Side-chain swaps in a minibinder against an HsdR N-terminal domain protein

The target, a type I restriction enzyme HsdR N-terminal domain-containing protein from Cytophagales: MSNKLTLNLPSFDYKIKQENGRPYILDVIRKKYIILEPEEWVRQHFIHYMLTSGYPKSLLKIERGHKYNTMAKRSDILAFSREGTPYLLVECKSPDVPITQKVFEQVANYNRIIKAPFLAVTNGMEHYFCKINFETNSFQMLDNLPAYC

The starting binder, a 93-residue helical design: MKFRKKLKRFAKAAERLLKALSGRELRGIRRELRKAIRYMKRKLKKGGKVNPQRVKDKLPFKYHMIKKRLRRHRPRYRKAMRELRREYKKFIS

The site spanned a target helix carrying Gln101, Phe104 and Glu105, strands carrying Tyr128 and Asn137 to Met141, and neighboring loops. The binder met it with its third helix. All structures and outcomes here are model predictions, and experiments might show different effects on binding. Each candidate was compared with the parent, the best design up to that point.

The first swap, K58Q, was disfavored by the calculation. The binder's Lys58 had formed a salt bridge with the target's Glu105, and with glutamine there the binder could not be placed reliably. Losing the charge pairing was the likely cause.

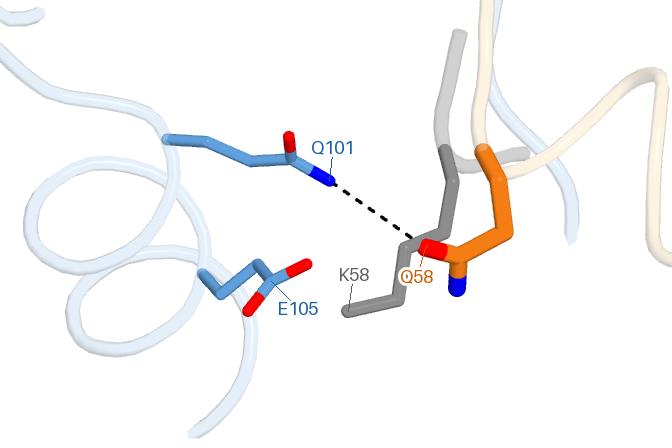
K58Q near Gln101 and Glu105, with the old side chain gray, the new one orange and target residues blue. Only one of the repeated predictions is pictured each time, with dashes for its possible hydrogen bonds; the text follows the consensus of the predictions, so the two can differ.

The calculation also disfavored F61A. The binder's Phe61 had rested against the target's Ile99, Thr100, Gln101, Phe104 and Tyr128. A methyl group probably left this largely hydrophobic patch unfilled, and no dependable pose emerged.

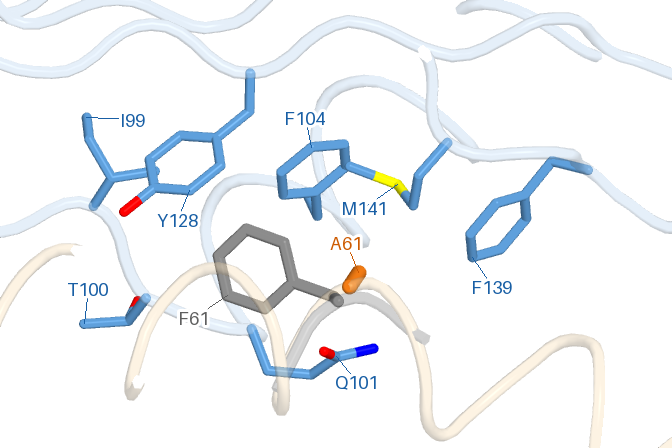
F61A among target residues including Gln101, Phe104 and Tyr128.

D57N was favored and became the parent. The binder's Asp57 had only grazed the target's Asn137 to Phe139, whereas Asn57 hydrogen-bonded to the Asn137 backbone and packed against Ser138. An amide can donate to a backbone carbonyl and a carboxylate cannot, which may explain the gain. The binder's His64 also gained contacts with the target's Tyr128 and Leu142.

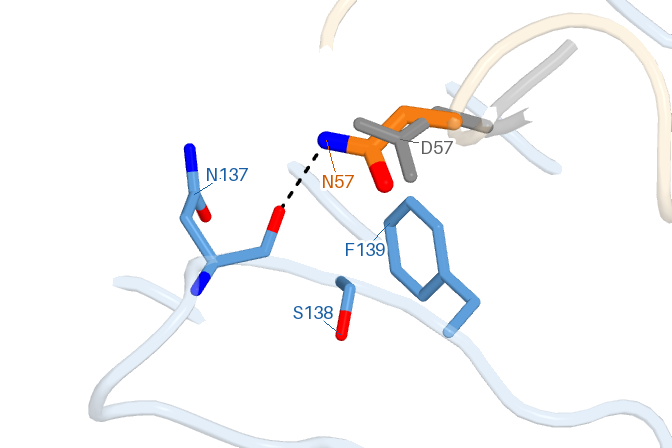
D57N beside the target's Asn137, Ser138 and Phe139.

A80E left the prediction essentially unchanged, so the parent stayed. Neither side chain, on the binder's fourth helix, kept any contact with the target.

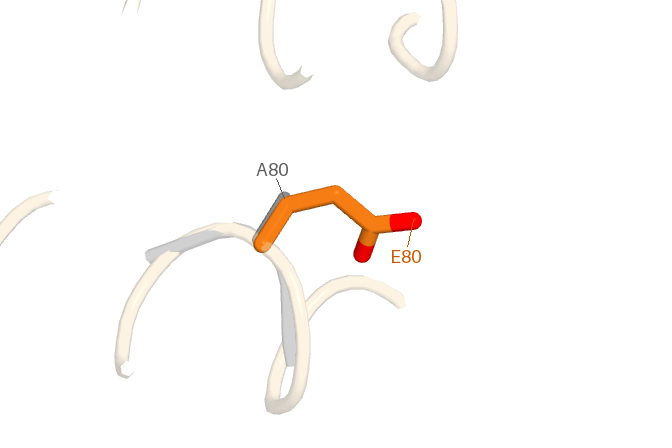
A80E, with no target residue close enough to draw.

Y39E, in the binder's second helix, was disfavored. Neither residue had lasting target contact, yet the binder's Lys62 came off the target's Gln101 and its His64 came off Tyr128. The tyrosine may have helped support the binder's own fold.

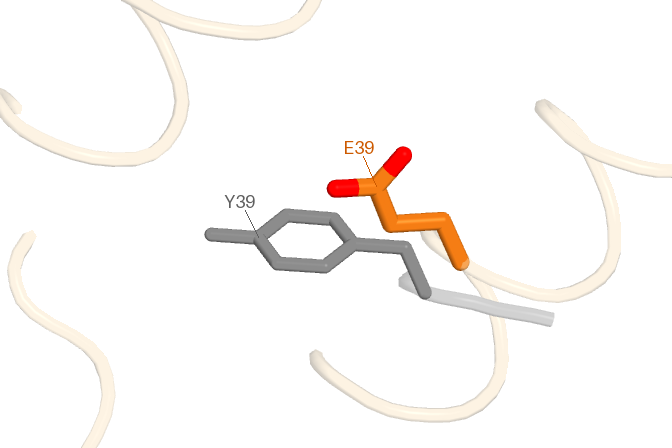
Y39E, with no target residue in range.

A candidate pairing F61Y with K67D was strongly disfavored. It had no reliable pose. Tyrosine added a hydroxyl to the ring that had sat against the target's Phe104 and Tyr128, while aspartate put a negative charge where Lys67 had paired with the target's Asp143. Either could have been costly.

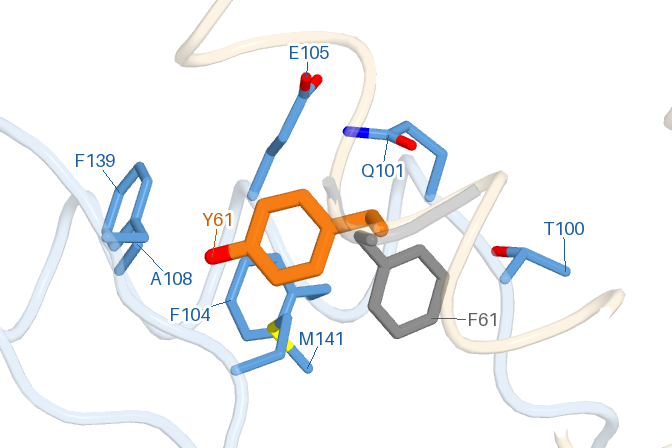
F61Y laid onto the parent's pose, near target residues including Phe104, Glu105 and Ala108.

The calculation was indifferent to R31K, and the parent was kept. This second-helix position stayed positive and had no steady target contact either way, although the binder's His64 lost its packing against the target's Tyr128.

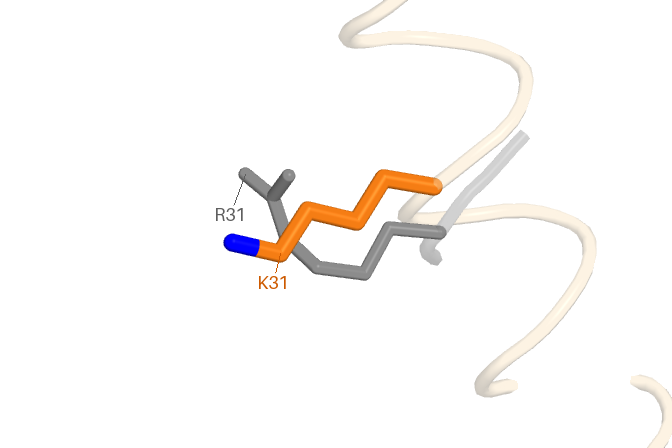
R31K, with no target residue near enough to show.

Together, F61Y, K62R, K68H and R69L were heavily disfavored. The model could not settle on a pose. In the parent, the binder's Lys62 had leaned on the target's Gln101 and its Lys68 on Tyr128, while its Arg69 had bonded to the Ile99 backbone and paired with Glu126, which leucine cannot do. Tyr61 recurred from the earlier poor candidate, making it suspect, but it was never tested alone.

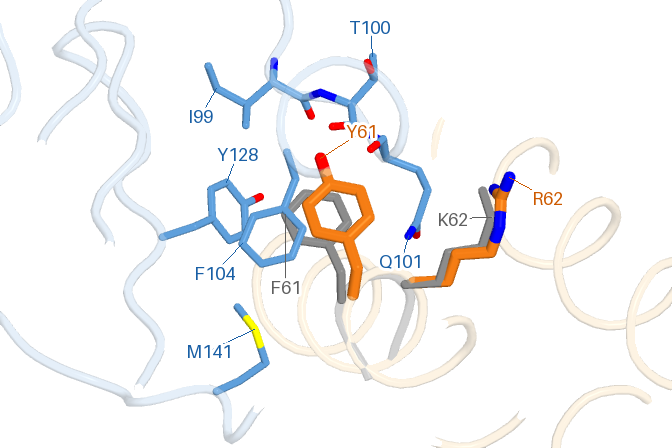
F61Y and K62R laid onto the parent's pose, near target residues including Gln101, Phe104 and Tyr128.

P60A was strongly favored by the calculation and carried forward. The binder's Pro60 had brushed the target's Met141, and Ala60 did little more, brushing Phe139 as well. Nearby, the binder's Gln53 gained packing against the target's Ser138 and its Asn57 bonded to the Phe139 backbone, while Lys58 lost a backbone bond to Gln101 and Phe61 left Ile99. Proline cannot donate a helical hydrogen bond, so removing it plausibly let the third helix sit better along the target strand.

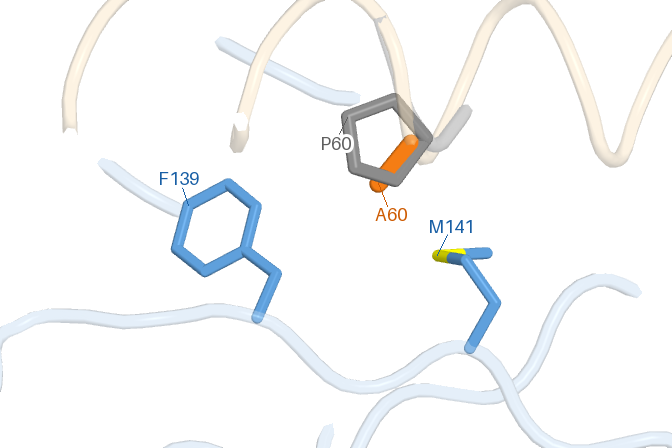
P60A facing the target's Phe139 and Met141.

K62Q with K90E made no appreciable difference and was not kept. The binder's residue 62 only skimmed the target's Gln101 in both forms, and residue 90 stayed off the interface. The binder's Arg69 gained a hydrogen bond to the target's Tyr128, while its Lys67 lost the salt bridge to Asp143.

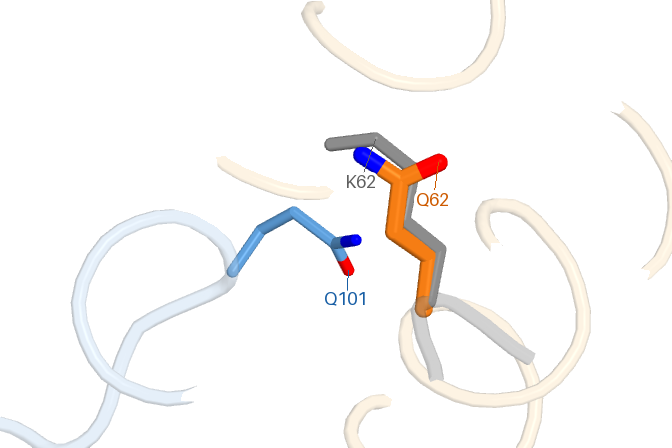
K62Q next to the target's Gln101.

Combined with I66T, K62Q was favored, giving a new parent. The binder's Gln62 and Lys58 now made hydrogen bonds involving backbone atoms with the target's Gln101. The binder's Glu32, from the second helix, also packed against the target's Thr100 and bonded to the Gln101 backbone, while the Lys67 salt bridge again disappeared. Residue 66 had no steady target contact before or after, so any effect of threonine was presumably indirect, and neither swap was tested alone.

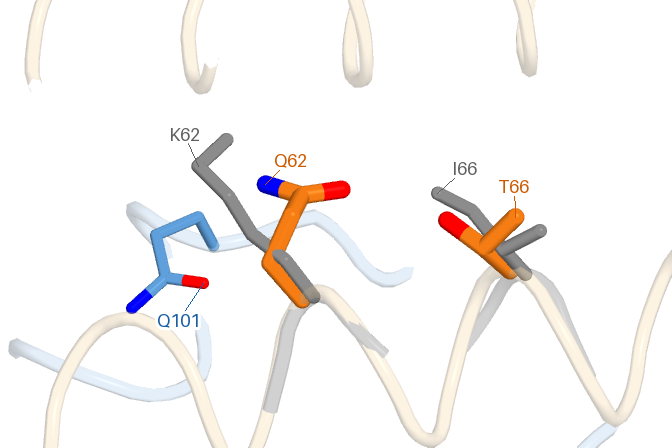
K62Q and I66T, with the target's Gln101.

The calculation strongly disfavored A60L. Leucine packed against the target's Phe139 and Met141, which alanine had hardly reached, but the binder's Asn57 lost its packing against Ser138 and its bond to the Phe139 backbone. The binder's Lys58 shifted its packing from the target's Gln101 to Glu105. The extra bulk seemed to pry the helix away from the strand.

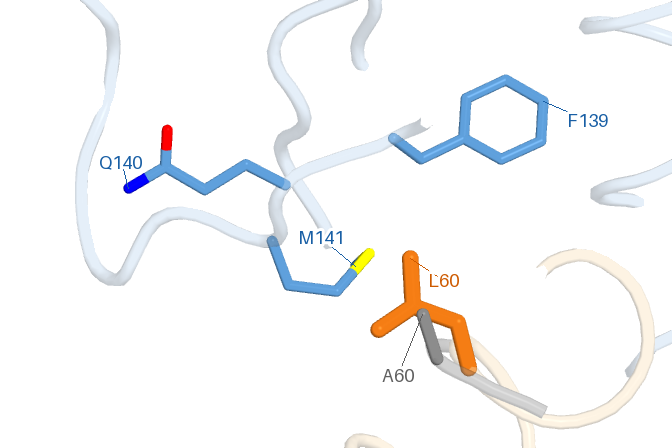
A60L against the target's Phe139, Gln140 and Met141.

A candidate carrying K41R, Q62L, A80E and M81L was favored and replaced the parent. The binder's residues 41, 80 and 81 made no lasting target contact. Leu62 gave up glutamine's hydrogen bond and merely grazed the target's Gln101, and the binder's Lys68 lost a bond to the His127 backbone. The contacts did not explain the gain, and no single swap could be credited.

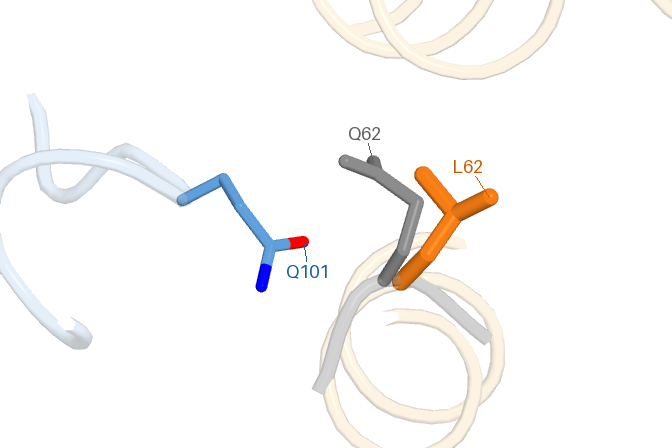
Q62L beside the target's Gln101.

A60F was disfavored by the calculation. The ring reached much further than alanine, packing against the target's Phe104, Cys130 and Phe139 to Met141. As with leucine, however, the binder's Asn57 lost its hold on Ser138 and the Phe139 backbone, and its Gln53 traded packing on Ser138 for a bond to the Asn137 backbone. The added hydrophobic contact apparently did not repay the disturbance along the strand.

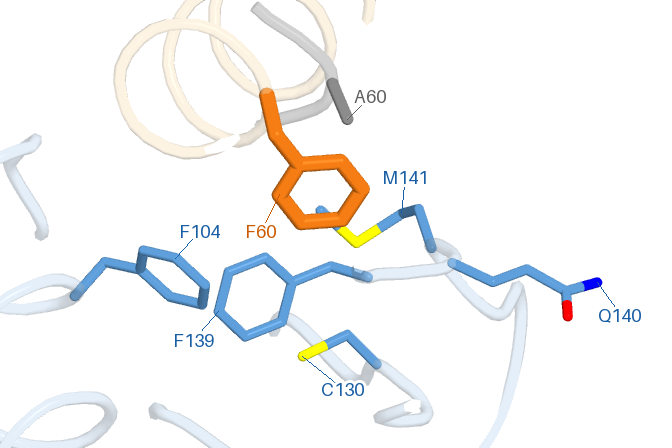
A60F among the target's Phe104, Cys130, Phe139, Gln140 and Met141.

With E32H, the candidate was disfavored. The binder's Glu32 had packed against the target's Thr100 and bonded to the Gln101 backbone, and histidine kept neither contact. A flexible carboxylate probably suited that backbone NH better than a shorter, rigid ring.

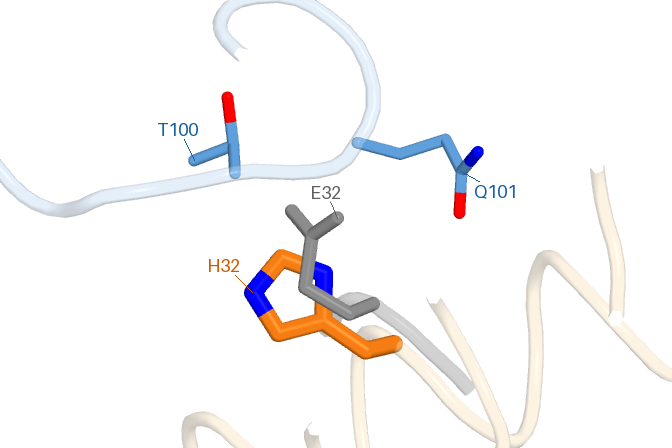
E32H near the target's Thr100 and Gln101.

The combination of Y39E, L62Q, M65R and K67R was strongly disfavored. This came despite new polar contacts. The binder's Met65 had simply packed against the target's Tyr128, whereas Arg65 also bonded to that residue and the Ile99 backbone and paired with Glu126. Arg67 restored the salt bridge to the target's Asp143, and Gln62 stayed marginal. However, the binder's Glu32 lost its contacts with Thr100 and Gln101, and its Lys58 lost the bond to Gln101. Y39E, already disfavored alone, may have contributed.

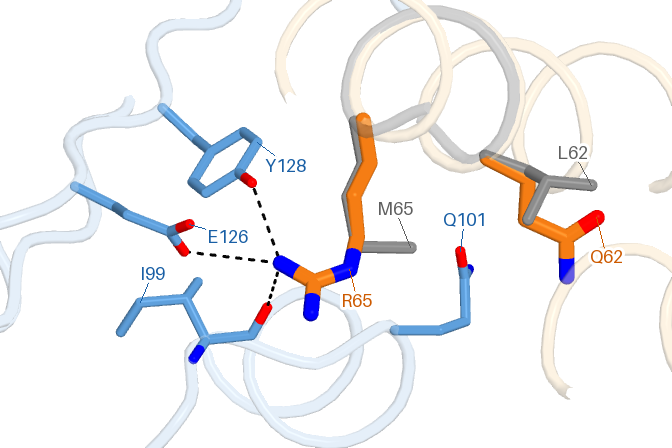
M65R and L62Q, with the target's Ile99, Gln101, Glu126 and Tyr128.

Q53H was disfavored, and the parent stood. The binder's Gln53 had lain against the target's Asn137 and Ser138, while histidine only brushed Thr136. The ring probably could not follow the strand as the flexible glutamine had.

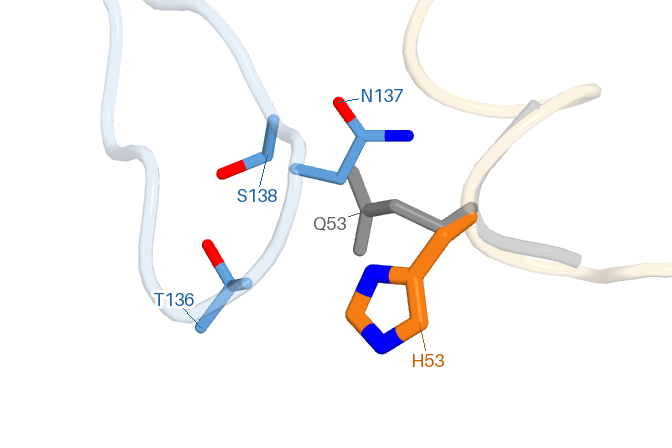
Q53H near the target's Thr136, Asn137 and Ser138.

The best design overall carried K41R, D57N, P60A, K62L, I66T, A80E and M81L. The calculation strongly favored it over the start and placed its interface with confidence.

Its sequence: MKFRKKLKRFAKAAERLLKALSGRELRGIRRELRKAIRYMRRKLKKGGKVNPQRVKNKLAFLYHMTKKRLRRHRPRYRKELRELRREYKKFIS

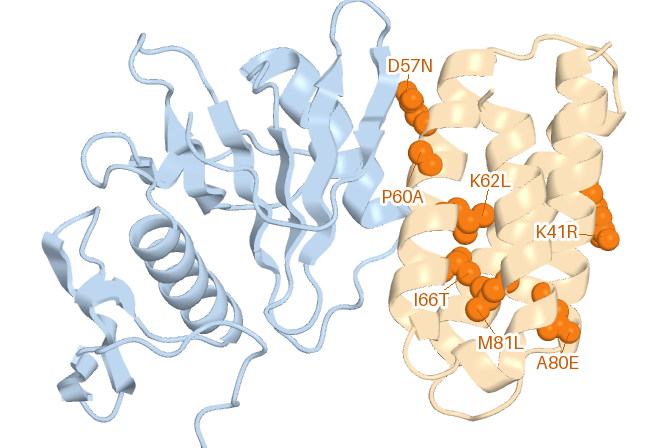
The final complex, with the target pale blue, the binder pale orange and side chains that differ from the start as orange spheres.

For this target, the predictions favored a binder with phenylalanine at 61 against the target's Phe104, Tyr128 and Met141, and a positive side chain at 58 for Glu105. Along the target's Asn137 to Phe139, they favored glutamine at 53 and a hydrogen-bond-donating asparagine at 57, with a small, helix-friendly alanine at 60. Glutamate at 32 suited the target's Thr100 and Gln101 backbone. The binder's His64, Met65, Lys68 and Arg69 completed the modelled interface around the target's Tyr128, with Arg69 pairing with Glu126, though none was swapped alone.

The predictions argued against proline or bulky residues at binder position 60, histidine at 32 or 53, glutamine at 58, alanine at 61 and, less certainly, tyrosine at 61. Glutamate at 39 was disfavored even away from the interface. The salt bridge to the target's Asp143 appeared dispensable, and extra contacts did not improve predicted binding when they came at the expense of those made by the binder's Asn57 or Glu32.